Researcher: A glycine at the very tip of the chain, the second of a pair, marks this site on our target, the molybdopterin synthase sulfur carrier subunit.

The target sequence is: MKVKVLFFASCREMAGTKETSLELPGDSSSIAQLREHIVKKLPGLQPVAATVTLALNQEYLDPEQDAPLKEGDEVAFIPPISGG

The binder is a nanobody, starting from: ELQLVESGGGLVQAGGSLTVSCAASGRTFGIPFMGWSRQAPGKERELVAGILDGEFTLYADSVKGRFTISRDNAKNTLYLQMNSLKPEDTAMYYCAALREYYLPGGGLSITDYWGQGTQVTVSG

Structure prediction before any mutation:
Amino acid sequence: MKVKVLFFASCREMAGTKETSLELPGDSSSIAQLREHIVKKLPGLQPVAATVTLALNQEYLDPEQDAPLKEGDEVAFIPPISGG
Amino acid sequence: ELQLVESGGGLVQAGGSLTVSCAASGRTFGIPFMGWSRQAPGKERELVAGILDGEFTLYADSVKGRFTISRDNAKNTLYLQMNSLKPEDTAMYYCAALREYYLPGGGLSITDYWGQGTQVTVSG
């Protein structure tokens, strides 16, 4: 399956692009697999990949939240937002 | 220096609506993220809504479809329109912003800016 990955702020600088298309295993993939595969494709993300804030189709995901992915989903990489 | 001041909180009945505002002043350029977090009594602060790079919006699942975030760049003001309010939305609502700096040694520093908060209380 293919998903669209968007990068914002410092994540964009680390990725070297505003967006990319990521191919994942077609039978069942999740946010956890996306985090693993995106670093293989864009190694510059290694320092933040485990801690970055993600949004799936414009919906914020909690840091420990996993979610299934489907063809055409959009995942946004966002700088981590601390609680103050 | 960037400063954030929230306003518009208050008491509202369940099912009602309320808009909270965040006025930004000082160094207001170059802020990739602005958003709203909330903290209910006895709970940890949670992100409610955000705007990235001035146009990409995101929401927590618990408020999606009920809350709308927007920004007026001319006024440097961030808004959160809250509809269909529930008692569970009762919290102190904080405006937040992030600024990023690249350090001389090649590292990245992220600085959080927070307002003092505005209380929203939903009764009923």

Numbering runs sequentially along each chain, without an antibody scheme. How do the two meet?

Modeller: Every structure and outcome here is computed, and none comes from a binding experiment. The binder's CDR2 lies against target F8, I78 and the loop from Q58 to Y60. CDR1 touches target A9 and I81, CDR3 reaches target S10 and the tail from P79 onward, and framework residues meet the terminal glycines. Each variant is built on and compared with the template, meaning the best design so far.

Researcher: Binder Y59 makes backbone hydrogen bonds with target Q58 and Y60, while L98 in CDR3 rests on target I81. What does Y59W/L98V do?

Modeller: Predicted affinity holds about level, so the template stays. W59 keeps the backbone bonds, which need no particular side chain. V98 only grazes the target's tail, though small contacts gained elsewhere may compensate.

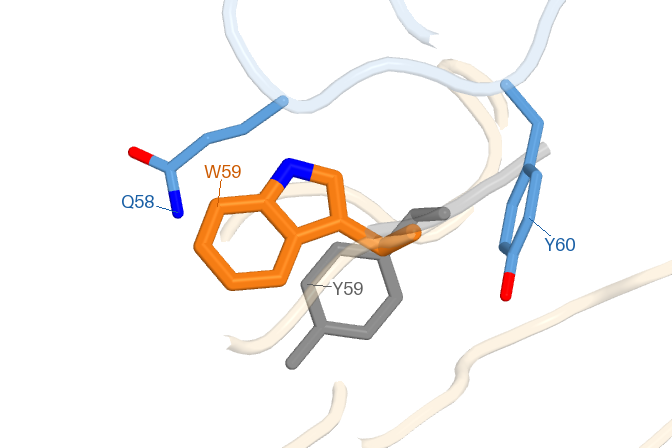
Y59W beside target Q58 and Y60, with the old side chain gray, the new one orange and target residues blue. The close-ups each come from a single predicted structure, whose polar contacts are dashed; the description keeps to bonds found in a majority of the models.

Researcher: L58 in CDR2 sits against target I78. What about L58K?

Modeller: Predicted affinity falls sharply, and the variant has no reliable placement on the target. The likely cause is that lysine brings a charge to a surface that suits a nonpolar side chain.

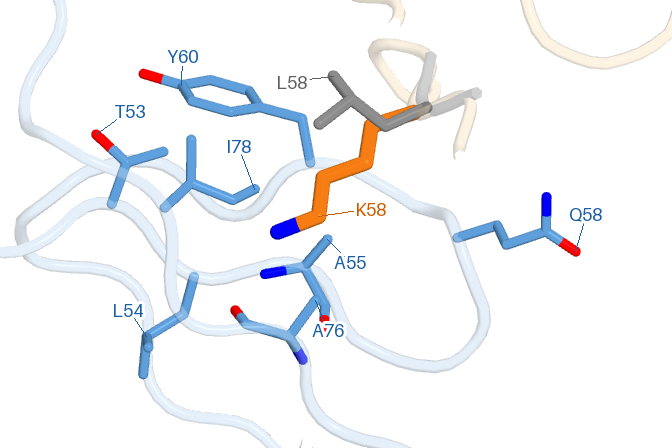
L58K laid onto the earlier design's pose, near target A55, Q58, Y60 and I78.

Researcher: And L58Y/L98I, replacing the leucines that touch target I78 and I81?

Modeller: The pair makes predicted affinity fall, and the pose is too uncertain to read contacts from. Tyrosine may be too bulky beside target I78, but I cannot separate its effect from the isoleucine's.

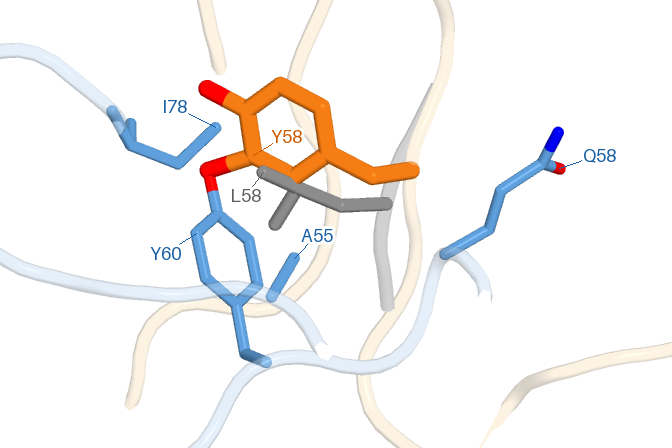
L58Y among target A55, Q58, Y60 and I78.

Researcher: F56 in CDR2 lies across target L6, F8, Q58 and A76. How does F56Y fare?

Modeller: Predicted affinity rises, and this becomes the template. Y56 keeps those contacts and adds a hydrogen bond to target E74. The ring still covers the largely nonpolar patch, so the gain probably comes from its hydroxyl reaching the carboxylate at the edge.

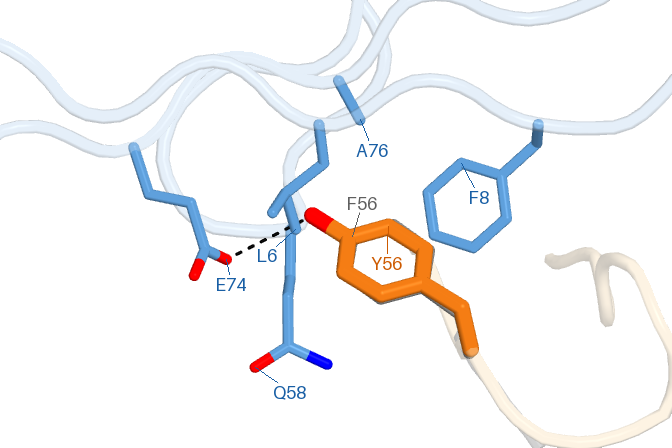
F56Y with target L6, F8, Q58, E74 and A76.

Researcher: In CDR1, F33 leans on target I81. What happens with F33P?

Modeller: Here predicted affinity falls. P33 only brushes target A9, P79 and I81, and binder P32 and D53 lose contacts with target A9, although others appear elsewhere. Proline lacks the aromatic ring's reach and may also distort the loop.

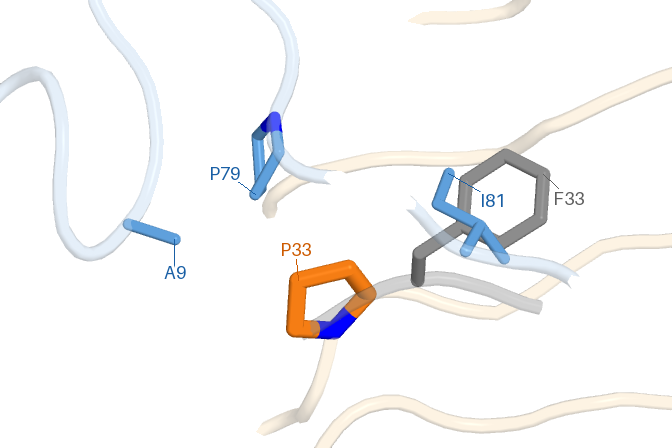
F33P near target A9, P79 and I81.

Researcher: Suppose that same ring on target I81 takes a hydroxyl, as F33Y.

Modeller: With that swap predicted affinity rises, and it joins F56Y in the template. Y33 still touches target I81 and now hydrogen-bonds to target Y60, as does the backbone of binder G50. Those polar links plausibly outweigh a lost bond from binder D53 to the backbone of target A9.

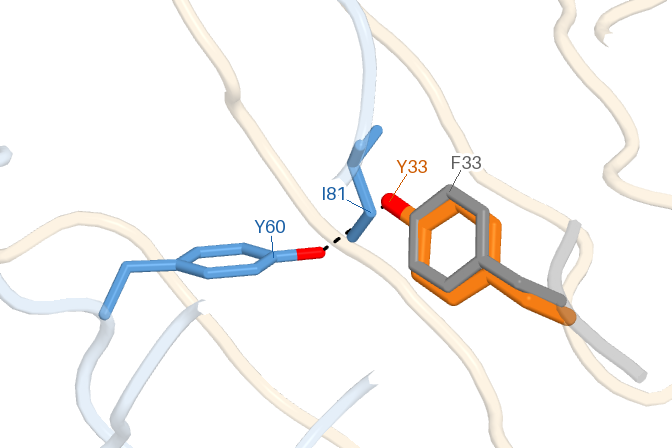
F33Y with target Y60 and I81.

Researcher: T57 in CDR2 hydrogen-bonds to target Q58 through both backbone and side chain. What does T57N give?

Modeller: Predicted affinity is essentially unchanged, and the template keeps threonine. Binder N57 retains only the backbone bond, while binder D53 regains its bond to target A9 and binder W114 touches target G84. Either the side-chain bond matters little or these gains offset it.

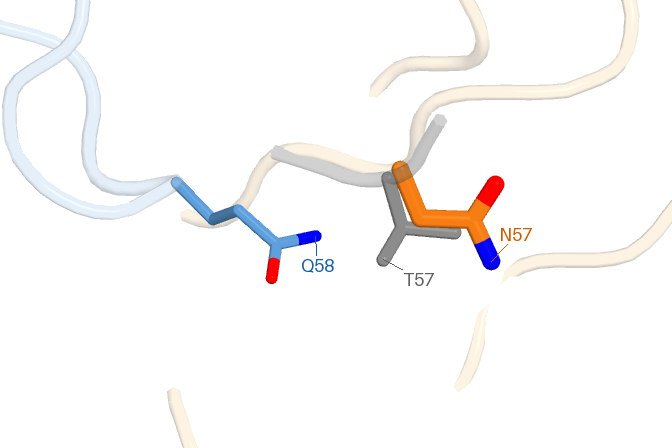
T57N beside target Q58.

Researcher: Binder L58 now nestles against target Q58, Y60 and I78. How about L58N?

Modeller: There is a large fall in predicted affinity, with no trustworthy pose. Asparagine is close to leucine in size but polar, which suggests that this spot needs hydrophobic character as well as fit.

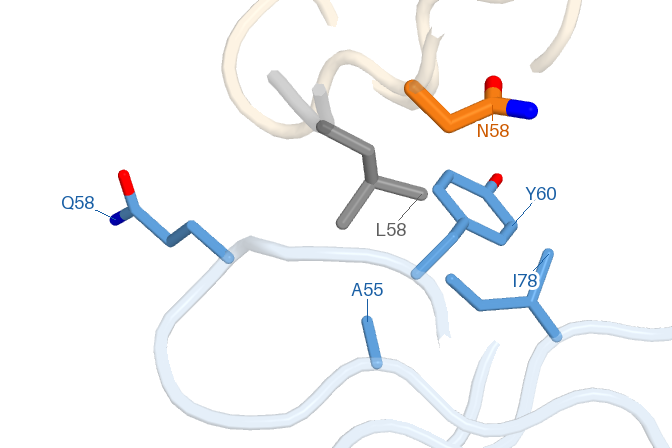
L58N with target A55, Q58, Y60 and I78.

Researcher: Binder Y33 bonds to target Y60 and touches target I81. What follows from Y33E?

Modeller: Predicted affinity falls. E33 keeps neither contact and merely skims target A9 and P79, while binder P32 comes away from target A9. As with proline, the missing aromatic ring is a likely cause, and shielding a charge from water may add a cost.

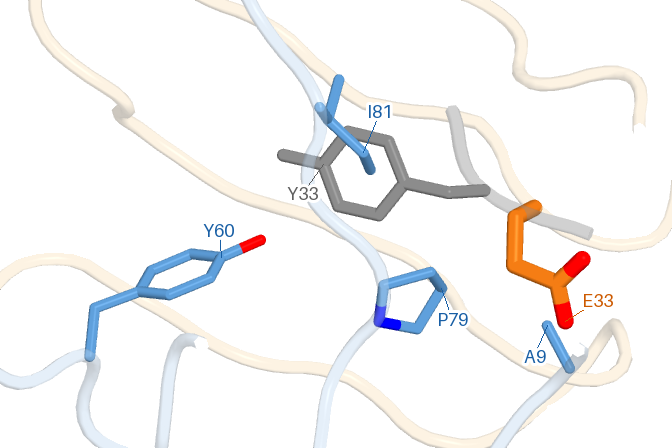
Y33E near target A9, Y60, P79 and I81.

Researcher: D53 in CDR2 forms a salt bridge with target R12. What if it becomes the amide, D53N?

Modeller: Then predicted affinity falls. N53 touches target F8 and hydrogen-bonds to the backbone of target A9, but the salt bridge is gone. Since the two side chains have nearly the same shape, the charge seems to be what counts.

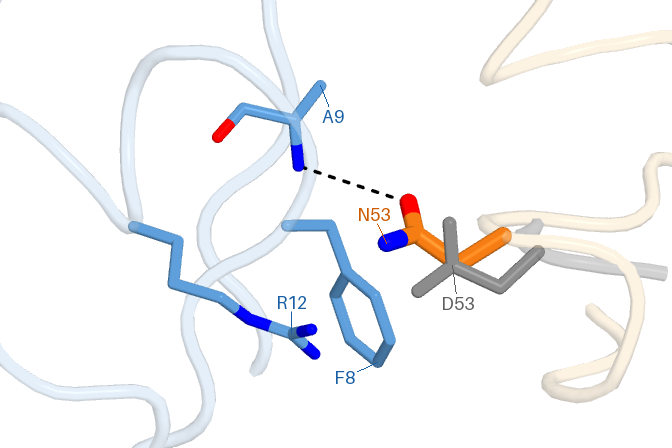
D53N with target F8, A9 and R12.

Researcher: The backbone of G50 in CDR2 bonds to target Y60, and binder Y56 covers the patch around target F8 while bonding to E74. What of G50I/Y56H?

Modeller: Predicted affinity falls steeply, and no dependable complex emerges. Isoleucine adds bulk where there is no side chain, and histidine offers a smaller, more polar ring. Either or both could be responsible.

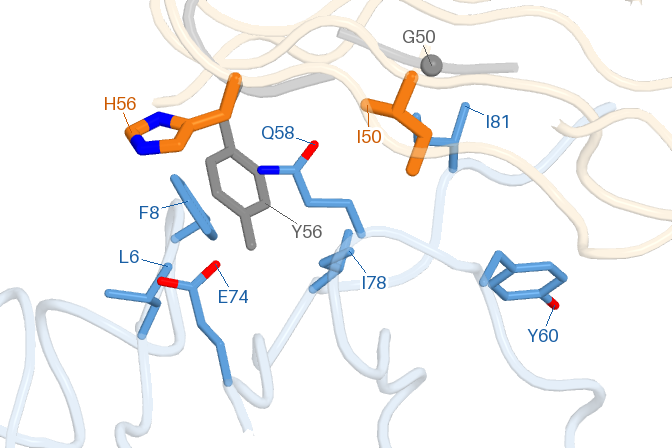
G50I/Y56H with target L6, F8, Q58, Y60, E74, I78 and I81.

Researcher: Y56R/Y59H replaces that same tyrosine and the one whose backbone pairs with target Q58 and Y60. How does it compare?

Modeller: Against the template, predicted affinity falls. R56 touches target L6 and F8 and forms a salt bridge with E74, but no longer covers Q58 or A76. Binder H59 keeps the backbone bonds, while binder L58 loses target I78. I suspect the charge pair cannot replace the ring's packing, though neither swap is isolated.

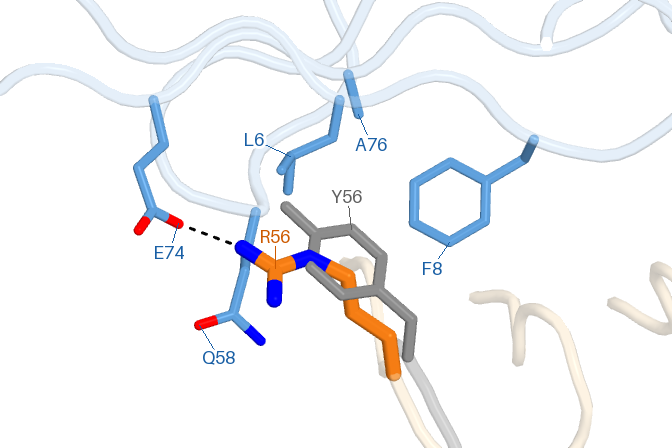
Y56R with target L6, F8, Q58, E74 and A76.

Researcher: And Y56N alone, in place of the ring spanning target L6, F8, Q58, E74 and A76?

Modeller: Predicted affinity falls a long way, leaving no pose to trust. Asparagine can hydrogen-bond, but it is probably too short and polar to cover this patch.

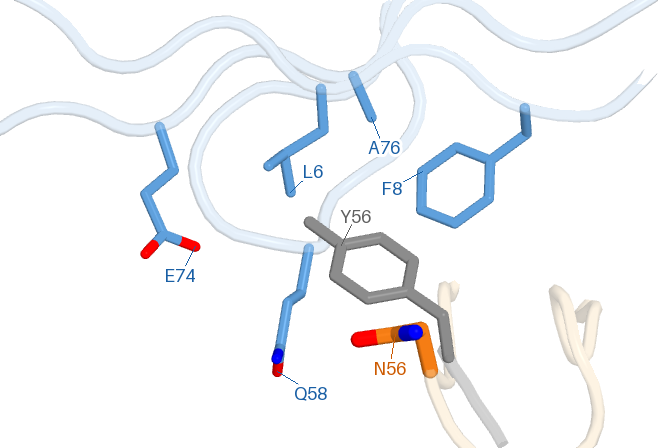
Y56N near target L6, F8, Q58, E74 and A76.

Researcher: P32 in CDR1 touches target A9, and binder Y59 still pairs its backbone with target Q58 and Y60. What does P32V/Y59A do?

Modeller: Predicted affinity rises, and both swaps enter the template. V32 and A59 keep those same contacts, and the backbone of binder A49 gains a hydrogen bond to target Y60. The loops may settle more comfortably, but neither swap can take the credit alone.

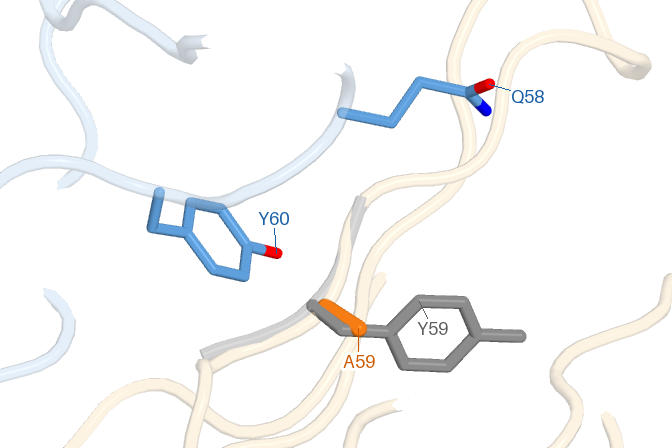
Y59A beside target Q58 and Y60.

Researcher: L52 in CDR2 presses against target F8 and I78. How does L52V come out?

Modeller: It brings a rise in predicted affinity and is carried forward. V52 touches the same residues. Binder D53 gains a bond to the backbone of target A9 and binder Y56 adds packing against target E74, while binder D112 loses its bond to target S82. Perhaps the shorter side chain lets its neighbours sit closer.

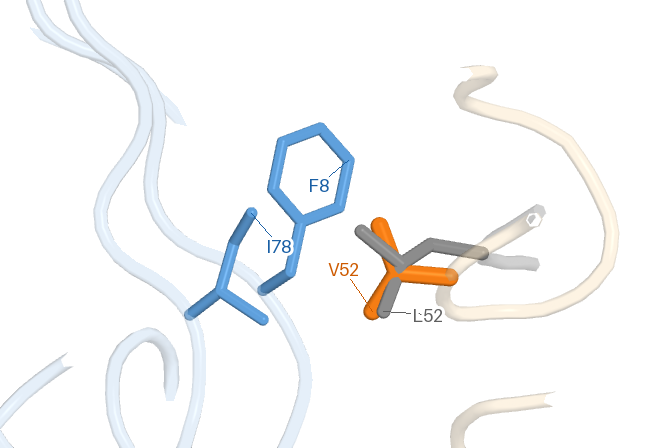
L52V with target F8 and I78.

Researcher: What about Y56V, where the binder's ring still covers the patch around target F8 and bonds to E74?

Modeller: Predicted affinity falls heavily. V56 reaches only target F8, and binder R45 and L47 lose touch with target G83. Being hydrophobic is apparently not enough here without a ring's breadth.

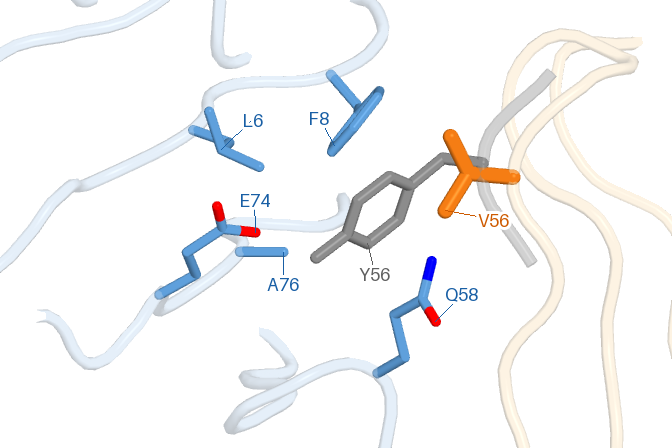
Y56V among target L6, F8, Q58, E74 and A76.

Researcher: Binder G50 meets target Y60 through a backbone hydrogen bond. What does G50L do by itself?

Modeller: The fall in predicted affinity is large. L50 makes no lasting target contact. Binder Y33 trades its bond to target Y60 for contacts with target I78 and P79, and binder R45 and L47 lose target G83. The added bulk seems to push neighbouring residues out of position.

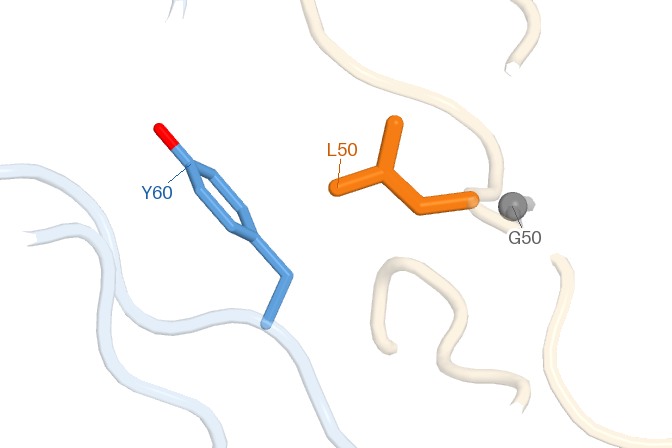
G50L beside target Y60.

Researcher: Which design stands highest overall?

Modeller: The one carrying P32V/F33Y/L52V/F56Y/Y59A, whose predicted affinity is far above the starting design's and whose interface is modelled with confidence.

Its sequence is: ELQLVESGGGLVQAGGSLTVSCAASGRTFGIVYMGWSRQAPGKERELVAGIVDGEYTLAADSVKGRFTISRDNAKNTLYLQMNSLKPEDTAMYYCAALREYYLPGGGLSITDYWGQGTQVTVSG

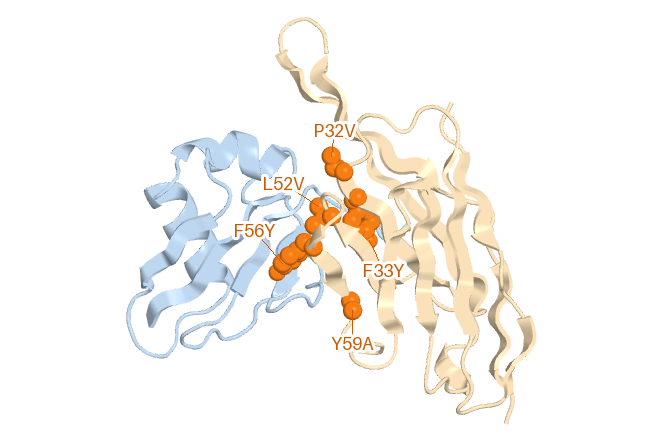
The whole final complex, with the target pale blue, the binder pale orange and side chains that differ from the start as orange spheres.

Researcher: So what does this target want from a binder?

Modeller: The predictions favor an interface centred on CDR2, with tyrosines that both pack and hydrogen-bond. Binder Y56 covers target L6, F8 and A76 while bonding to E74, and Y33 in CDR1 links target I81 and Y60. Near target I78 they favor nonpolar side chains, leucine at binder position 58 and the smaller valine at 52. They also prefer glycine at 50 and aspartate over asparagine at 53, although the salt bridge to target R12 does not appear in the final model.

Binder position 59 works through its backbone and appears tolerant, with alanine favored together with valine at 32. The changes to avoid, by these predictions, are polar or charged residues at 58, added bulk at 50, and loss of the aromatic ring at 33 or 56.